Side-chain swaps in a minibinder against a Pectinatus DUF2292 protein

The target was a DUF2292 domain-containing protein from Pectinatus, possibly a single domain of it. Its site combined helices and strands, with exposed hydrophobic side chains among charged ones. All structures were computed, and the effect of each change on binding was assessed by calculation rather than experiment.

Target sequence: MVNGKNAAALSKINSSAMKIIKKLLREVFHGEITLIVQNSCLIQVERNEKIRLADIAKYDQYAAKAALIDYAPVCRKIQQEFSDLEYGNIVVIIKSGRVVQVERTEKHRFQGFTGMDGEGI

The starting minibinder, 91 residues long: SSEIARRRRAGLLSPEEEADVEREERLLEAYENMVVSSFDTMAAIVRRDPRRRVARGDGSAESDALAILARLEAHEDADLAEVREMKAELQ

Here is the predicted structure of the unmutated complex.
Amino acid sequence: MVNGKNAAALSKINSSAMKIIKKLLREVFHGEITLIVQNSCLIQVERNEKIRLADIAKYDQYAAKAALIDYAPVCRKIQQEFSDLEYGNIVVIIKSGRVVQVERTEKHRFQGFTGMDGEGI
Amino acid sequence: SSEIARRRRAGLLSPEEEADVEREERLLEAYENMVVSSFDTMAAIVRRDPRRRVARGDGSAESDALAILARLEAHEDADLAEVREMKAELQ
């Protein structure tokens, strides 16, 4: 029988944070959006982007194109990766206005394995 | 003001709810700073490009740069207004 713990432990990104993520998805043309997760909570969002003059001159064109993109699949992927992440990062990689990759990095604490078996003595 | 803000002002939030609201406020403040920083970076790029003073649009590189800067400012103003409204809903 499937353990109900996974369902009960699933977390959701709050609506304000998701609105910020959606705005960043529409604004970043080349770069990364990093979601930093601690204790199953989104504690920080970072943007790291390459800003070029050619992209600035086309800002309205890029905004109009972004309005036509359906970001729902990307938002669902981000929410899915967040739902069981206790510690770590979710990185959304954007090239030419398109999300090309969503990476997840989990951090695991192994306090009980410090020093290996030497600790037990 | 939202229901969370109303309960917060009334002192009715649990410690966990208070932490959640504070975390949300920090995220909104960080995003507001990103909006300002992005505009500042783009505006600096537009102002520094020597080619924009010579090879631009409607017969004046300065006029093209001013038009671009005006559009960037309008986008910044719209984004700041929205995030400030979101922050106000927590007050």
């Amino acid at each position: 029988m499937v353990n109900g713990k996974n369902a009960a432990a699933l977390s959701k990104i709050n609506s304000s944070a998701m609105k910020i993520i959606k705005k960043l998805l529409r604004e970043v043309f080349h770069g990364e959006i990093t979601l930093i997760v601690q204790n199953s909570c989104l504690i920080q969002v970072e943007r790291n982007e390459k800003i070029r003059l050619a992209d600035i001159a086309k800002y309205d064109q890029y905004a109009a194109k972004a309005a036509l993109i359906d970001y729902a699949p990307v938002c669902r992927k981000i929410q899915q990766e967040f739902s069981d992440l206790e510690y770590g990062n979710i990185v959304v990689i954007i090239k030419s206005g398109r999300v090309v990759q969503v990476e997840r990095t989990e951090k695991h604490r192994f306090q009980g394995f410090t020093g290996m078996d030497g600790e037990g003595i | 003001s939202s229901e969370i803000a109303r309960r917060r002002r009334a002192g009715l939030l649990s410690p966990e709810e208070e932490a959640d609201v504070e975390r949300e406020e920090r995220l909104l403040e960080a995003y507001e700073n990103m909006v300002v920083s992005s505009f500042d970076t783009m505006a600096a790029i537009v102002r520094r490009d020597p080619r924009r003073r010579v090879a631009r649009g409607d017969g004046s590189a300065e006029s093209d740069a001013l038009a671009i800067l005006a559009r960037l400012e309008a986008h910044e103003d719209a984004d700041l207004a929205e995030v400030r409204e979101m922050k106000a809903e927590l007050q």

The binder's second helix lay along the site, with Leu27, Tyr31 and Met34 against a surface that included target Ile20, Leu24, Leu42 and Val45. Farther along, binder Met42 and Ile45 met target Ile51 and Ile56. The third helix formed salt bridges to target Lys23 and Asp60. Every swap below is in the binder, and each mutant was made from and compared with the current lead, initially the starting design.

The Val46→Glu/Arg56→Lys/Asp79→Asn mutant ranked worse. On the third helix, Asn79 replaced a salt bridge to target Lys23 with hydrogen bonds to both Lys23 and Glu27. On the second, however, Glu46 gave up valine's contact with target Ile56, and binder Thr41 and Met42 lost their hold on target Ile51. Loop position 56 made no lasting contact either way. The lost hydrophobic packing may have outweighed the polar gains.

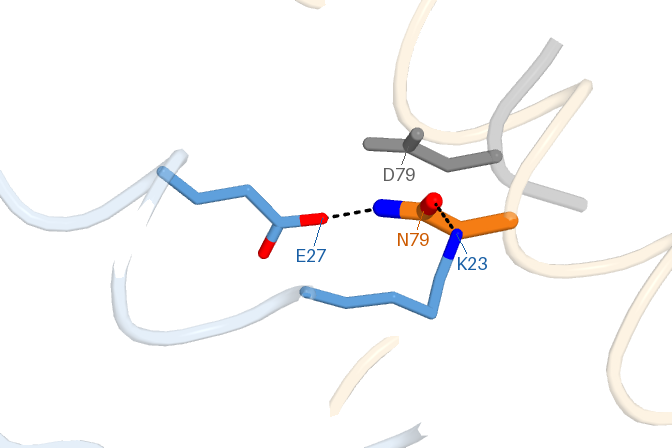
Asp79→Asn beside target Lys23 and Glu27, with the old side chain in gray, the new one in orange and target residues in blue. The close-ups each come from a single predicted structure, whose polar contacts are dashed; the text follows the consensus of the predictions, so the two can differ.

Glu24→Gln lowered predicted affinity. The neutral amide on the second helix kept the hydrogen bond to target Ser16 and reached Asn14. Distant contacts from binder Thr41 to target Ile51 and from binder Ile45 to target Leu53 disappeared, but nothing local explained the decline.

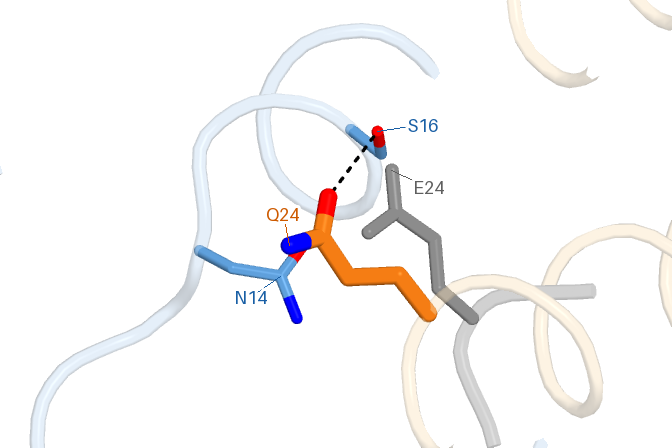
Glu24→Gln with target Asn14 and Ser16.

With Glu24→Gln/Arg48→Glu/Asp79→Gln, predicted affinity increased, and this mutant became the current lead. Gln24 lay against target Asn14 and Ser16, while position 48 stayed off the interface. Gln79 gave up the salt bridge to target Lys23, but rested against Glu27 and hydrogen-bonded to Tyr59. Removing a negative charge beside target Glu27 plausibly helped. Since Gln24 alone had ranked worse, the gain probably depended on the other swaps or on the combination.

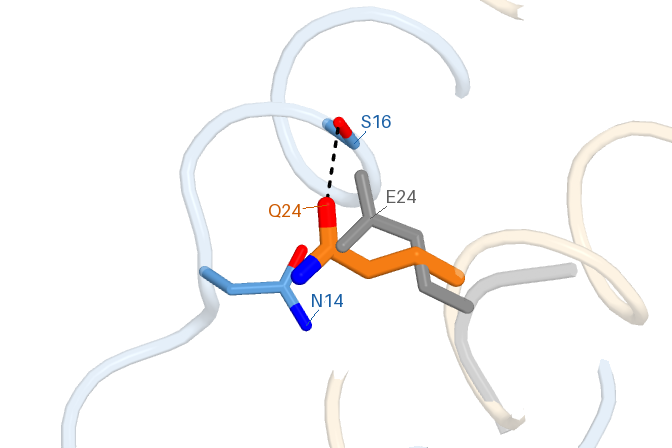
Glu24→Gln with target Asn14 and Ser16.

Ser38→Asn/Ile45→Met/Leu72→Trp was predicted to impair binding severely. On the second helix, Asn38 touched target Arg47 but lost serine's hydrogen bonds to Arg47 and Glu49, while Met45 kept its hydrophobic partners and added target Arg52. On the third helix, Trp72 retained target Tyr59 but lost Ile56. Both the missing hydrogen bonds and the bulky indole were possible causes.

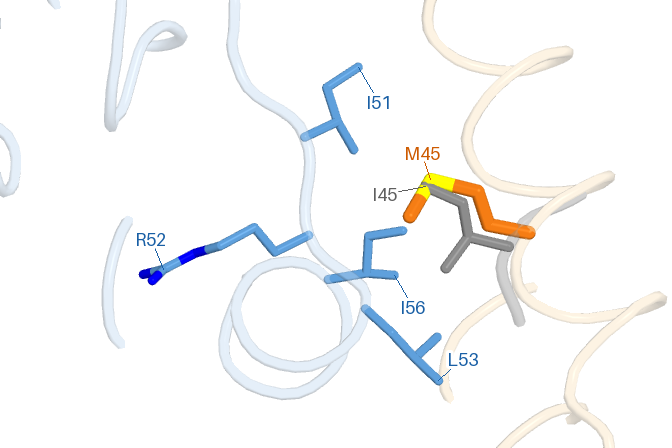
Ile45→Met among target Ile51, Arg52, Leu53 and Ile56.

Leu28→Ala/Phe39→Tyr/Leu72→Trp ranked far worse. Ala28 was too short to do more than graze target Ile20, and Tyr39 no longer held the contact that phenylalanine had made with target Tyr59. Trp72 reached both target Ile56 and Tyr59 this time, although binder His75 lost its hydrogen bond to target Asp60. Tryptophan had now appeared in two poor mutants, neither of which isolated its effect.

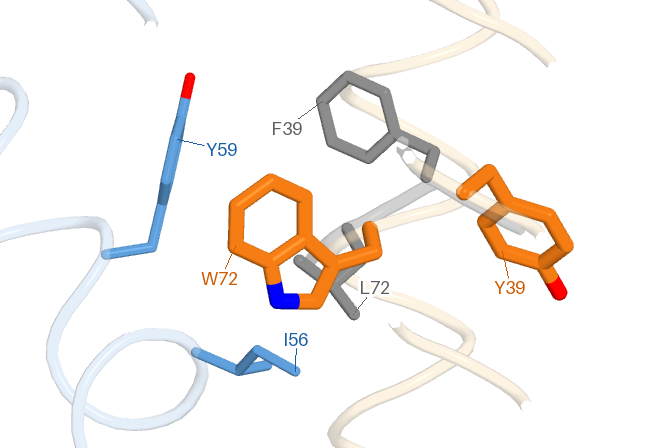
Leu72→Trp and Phe39→Tyr near target Ile56 and Tyr59.

Ser38→Lys was predicted to improve binding and was carried into the current lead. Serine had hydrogen-bonded to target Arg47 and Glu49. The longer lysine lay along both, formed a salt bridge with Glu49 and donated a hydrogen bond to the backbone of target Glu27. The backbone of binder Met34 also gained a hydrogen bond to target Arg47. Reach and positive charge apparently let one side chain bridge separate parts of the target.

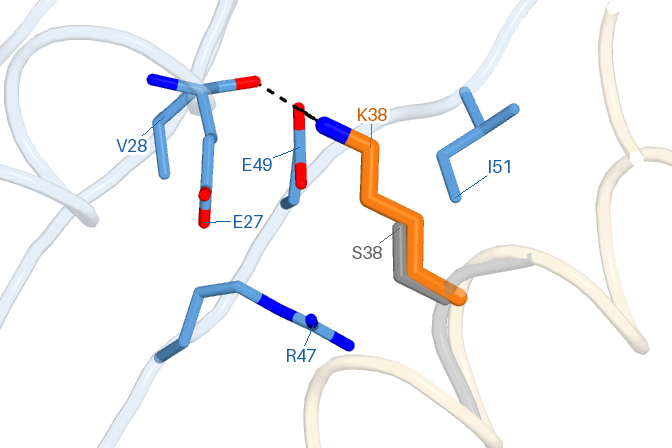
Ser38→Lys with target Glu27, Val28, Arg47, Glu49 and Ile51.

Predicted affinity was much lower for Arg23→Leu/His75→Phe/Glu82→Gln. Leu23, on the second helix, moved from target Cys41 to Ala17 and Leu42. On the third helix, Phe75 touched target Tyr59, Asp60 and Ala63 but could not keep histidine's hydrogen bond to Asp60. Gln82 reduced a salt bridge with target Lys23 to a hydrogen bond, and the bridge from binder Glu89 to target Lys19 also vanished. Weaker polar pairing along this helix was a likely cost.

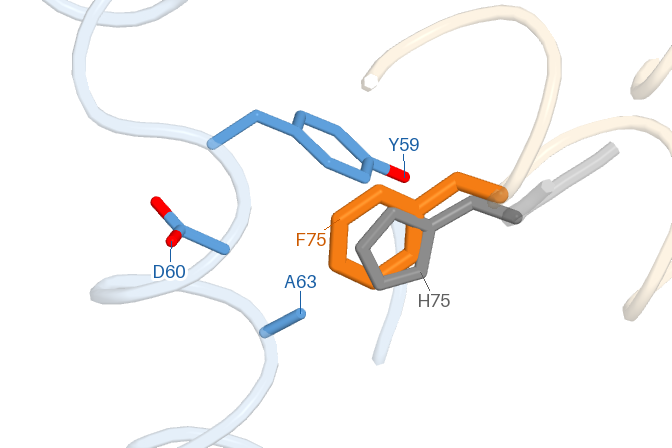
His75→Phe beside target Tyr59, Asp60 and Ala63.

Met34→Trp caused a large decrease in predicted affinity. Methionine had fitted against target Leu24 and the strand residues Val45, Glu46 and Arg47. Tryptophan kept these contacts apart from Glu46, along with the backbone hydrogen bond. So small a change hardly accounted for the outcome, but a rigid ring may have fitted poorly where a flexible chain had lain between helix and strand.

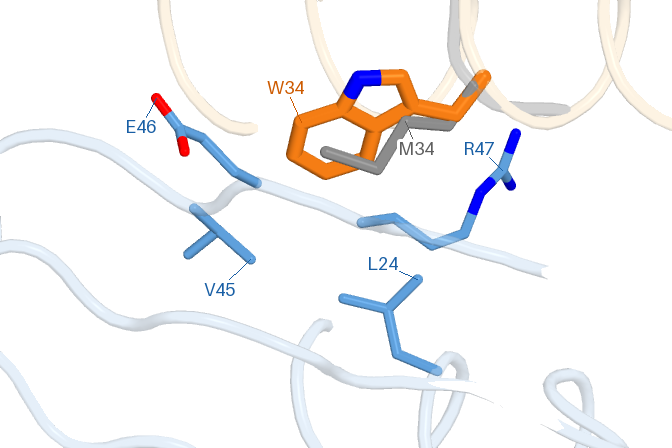
Met34→Trp against target Leu24, Val45, Glu46 and Arg47.

The Leu28→Gln/Lys38→Ala/Glu82→Arg mutant ranked far worse and could not be placed reliably on the target, so its contacts were unknown. The swaps put a polar group where leucine had met target Ile20, removed the side chain that paired with target Glu49, and reversed the charge facing target Lys23. Any of these could have contributed.

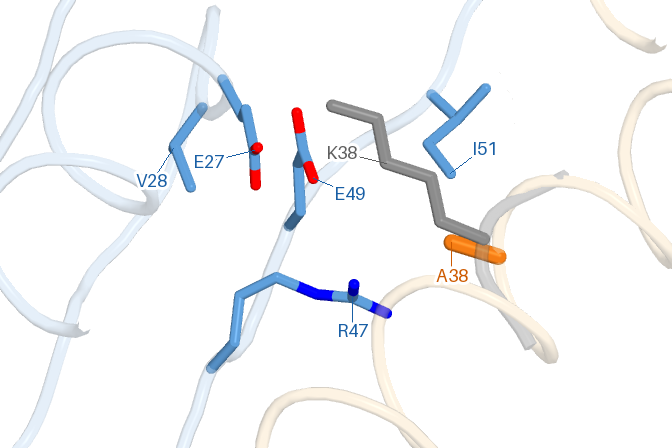
Lys38→Ala, overlaid on the current lead's pose, with target Glu27, Val28, Arg47, Glu49 and Ile51.

Leu27→Asn was predicted to be very harmful. Leucine had rested on the target strand at Leu42 and Gln44, whereas asparagine only brushed target Ile20, Leu42 and Ile43. A short polar side chain presumably covered this largely hydrophobic surface poorly and found no hydrogen bond in compensation.

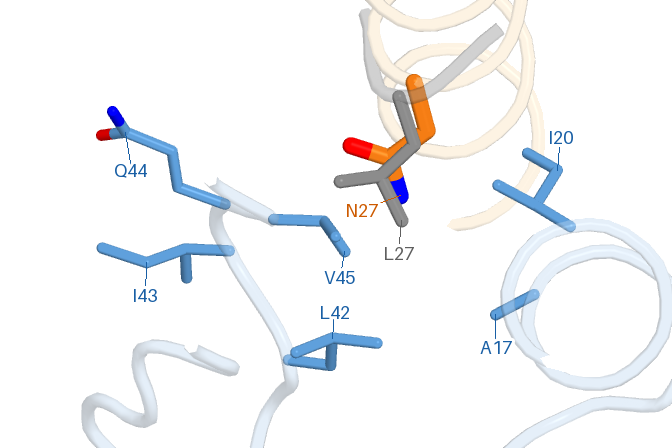
Leu27→Asn near target Ala17, Ile20, Leu42, Ile43, Gln44 and Val45.

Lys38→Asn decreased predicted affinity. Asparagine still touched target Arg47 but lost the salt bridge to Glu49 and the hydrogen bond to the Glu27 backbone. The backbone of binder Met34 also released target Arg47. This supported the inference that position 38 benefited from both length and charge.

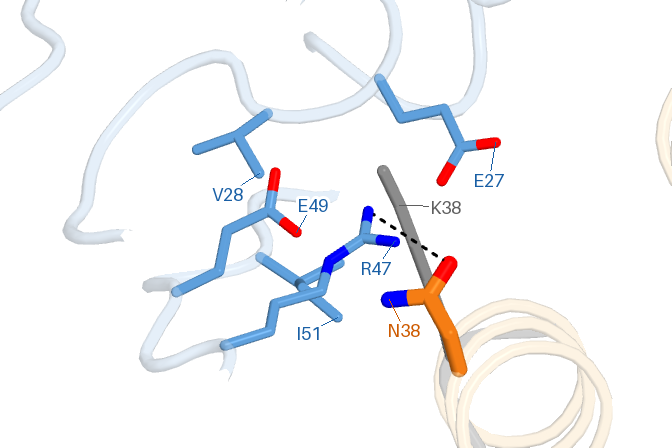
Lys38→Asn with target Glu27, Val28, Arg47, Glu49 and Ile51.

Leu72→Ile left predicted affinity about the same, and the lead kept leucine. Isoleucine made only glancing contact with target Ile56 and Tyr59, which leucine had met more fully. Close packing against these residues therefore seemed dispensable for a side chain of similar size and hydrophobicity.

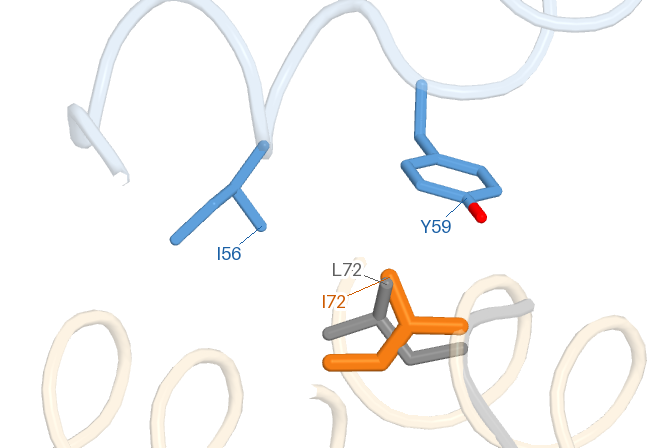
Leu72→Ile beside target Ile56 and Tyr59.

For Leu27→Ile/Tyr31→Arg/Met34→Val, the ranking was far worse and no dependable binding arrangement emerged. In the lead, these residues formed a stripe along the second helix, with Tyr31 lying across target Ile20, Lys23 and Leu24 and hydrogen-bonding to Glu27. Placing a positive charge beside target Lys23, between two β-branched residues less suited to a helix, may have disrupted the whole stripe.

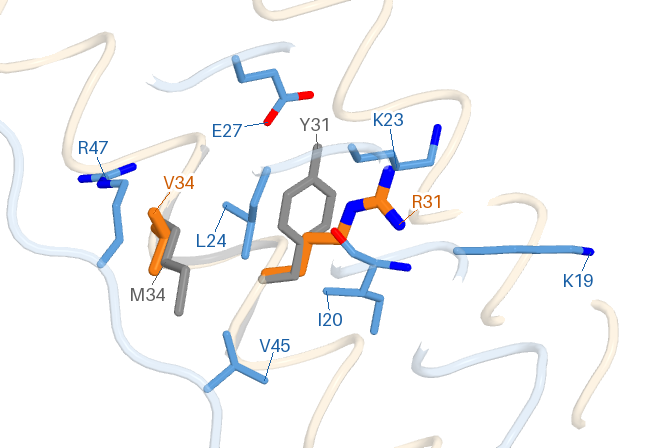
Tyr31→Arg and Met34→Val, overlaid on the current lead's pose, with target Lys19, Ile20, Lys23, Leu24, Glu27, Val45 and Arg47.

Predicted affinity fell sharply with Tyr31→Phe/Leu72→Ile/Glu89→Gln. Phe31 preserved the ring contacts with target Ile20, Lys23 and Leu24 but lacked the hydroxyl that had bonded to Glu27. Gln89, late in the third helix, lost the salt bridge to target Lys19, and Ile72 touched only target Ile56. Because Ile72 alone had been tolerated, the lost polar interactions were the likelier causes, though they could not be separated.

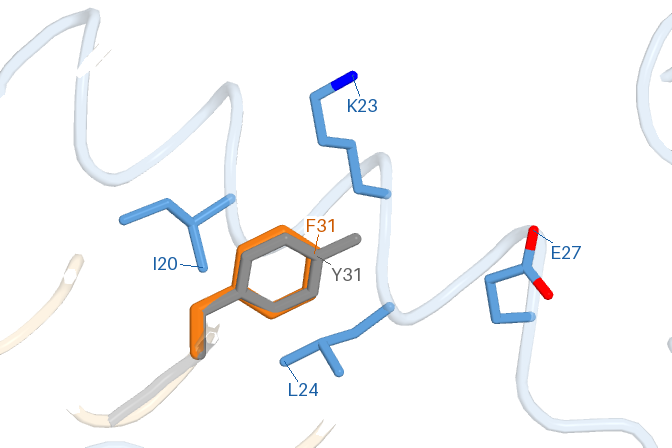
Tyr31→Phe against target Ile20, Lys23, Leu24 and Glu27.

Arg23→Leu was predicted to be harmless, though it brought no gain and was not retained. Its contact shifted along the target strand from Cys41 to Ile43, and binder Leu27 lost touch with target Leu42. This tolerance suggested that the earlier failure of Arg23→Leu/His75→Phe/Glu82→Gln owed more to the third-helix swaps.

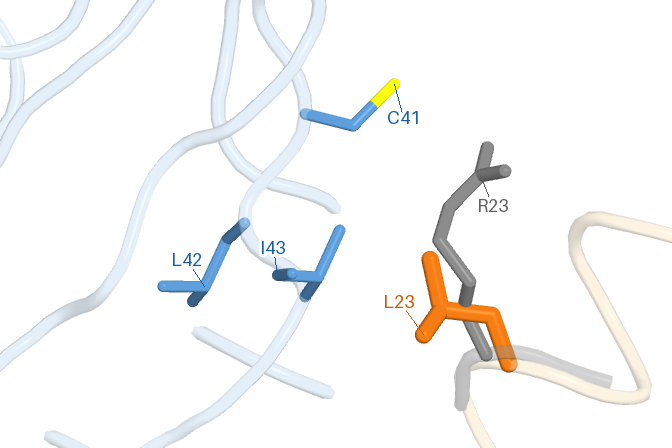
Arg23→Leu beside target Cys41, Leu42 and Ile43.

The Ile45→Leu mutant ranked about level with the current lead, which stayed in place. Both isomers nestled against target Ile51, Leu53 and Ile56, so this hydrophobic patch appeared indifferent to where the side chain branched.

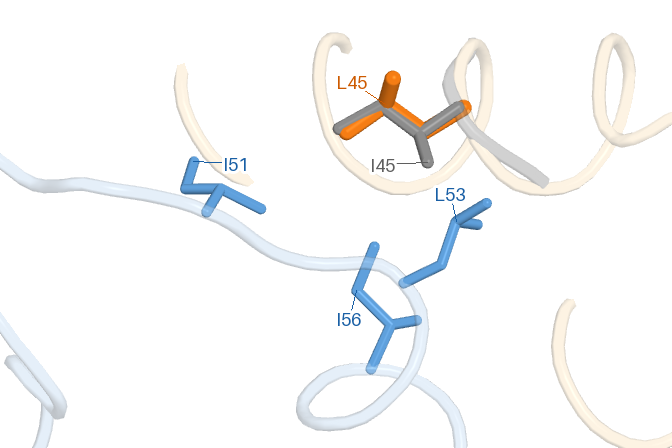
Ile45→Leu among target Ile51, Leu53 and Ile56.

Met42→Phe was predicted to impair binding. Phenylalanine met the same target residues as methionine, Ile51, Ile56 and Tyr59, but its neighbors shifted. Binder Thr41 lost target Ile51, and binder Lys38 no longer lay along target Glu49 and came near the positive charge of Arg47. The stiff ring may have disturbed the fit around it.

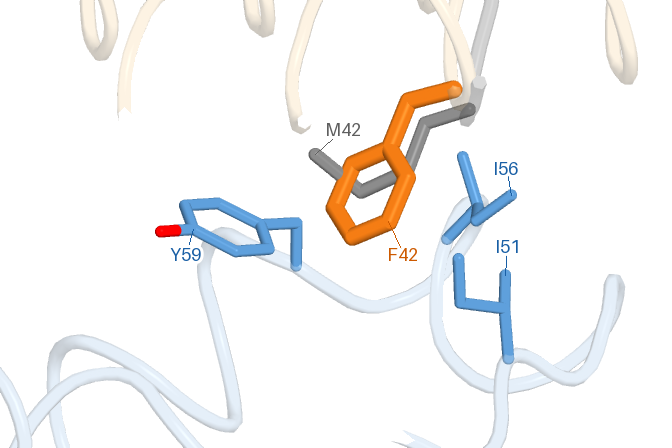
Met42→Phe against target Ile51, Ile56 and Tyr59.

Leu72→Asn gave a much lower predicted affinity. Asparagine scarcely reached target Ile56 and Tyr59, but the same had been true of the tolerated isoleucine, so contacts alone did not explain the loss. More likely, a polar amide was costly in these hydrophobic surroundings or destabilized the binder's own helix.

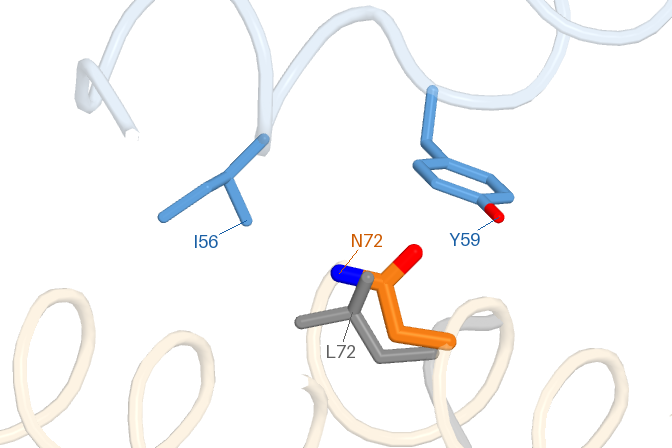
Leu72→Asn beside target Ile56 and Tyr59.

The best design overall was the lead carrying Glu24→Gln/Ser38→Lys/Arg48→Glu/Asp79→Gln. It ranked far better than the start, and its interface was predicted with confidence.

Final sequence: SSEIARRRRAGLLSPEEEADVERQERLLEAYENMVVSKFDTMAAIVREDPRRRVARGDGSAESDALAILARLEAHEDAQLAEVREMKAELQ

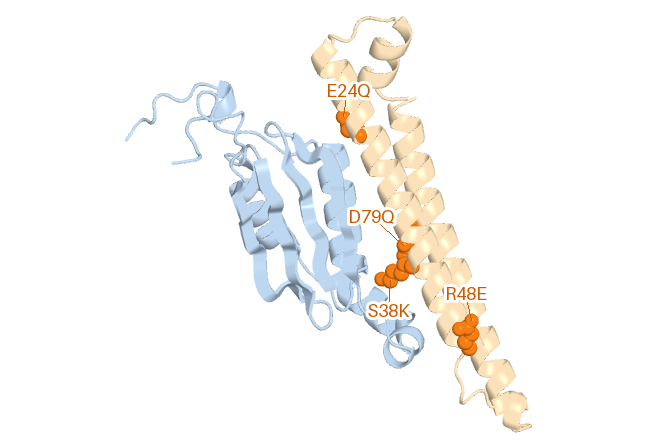
The final complex, with the target in pale blue, the binder in pale orange and side chains that differ from the start as orange spheres.

Overall, the predictions favored a hydrophobic stripe on the binder's second helix, with leucine at 27 against the target strand and slender, flexible methionines at 34 and 42. Lysine at 38, reaching target Glu49 and the Glu27 backbone, was the only swap predicted to help on its own. Binder position 45 accepted isoleucine or leucine against target Ile51, Leu53 and Ile56, position 72 accepted the same pair, and position 23 tolerated arginine or leucine.

Less directly, the combined swaps favored keeping binder Leu28 against target Ile20, Tyr31 bonded to target Glu27, and a neutral glutamine at 79 beside that same glutamate. They also favored the third helix's polar pairings, with His75 facing target Asp60 and Glu82 and Glu89 facing target Lys23 and Lys19. The changes to avoid, by prediction, were large aromatic rings at 34 and 42, short polar side chains at 27 and 72, and a shorter, uncharged replacement for Lys38.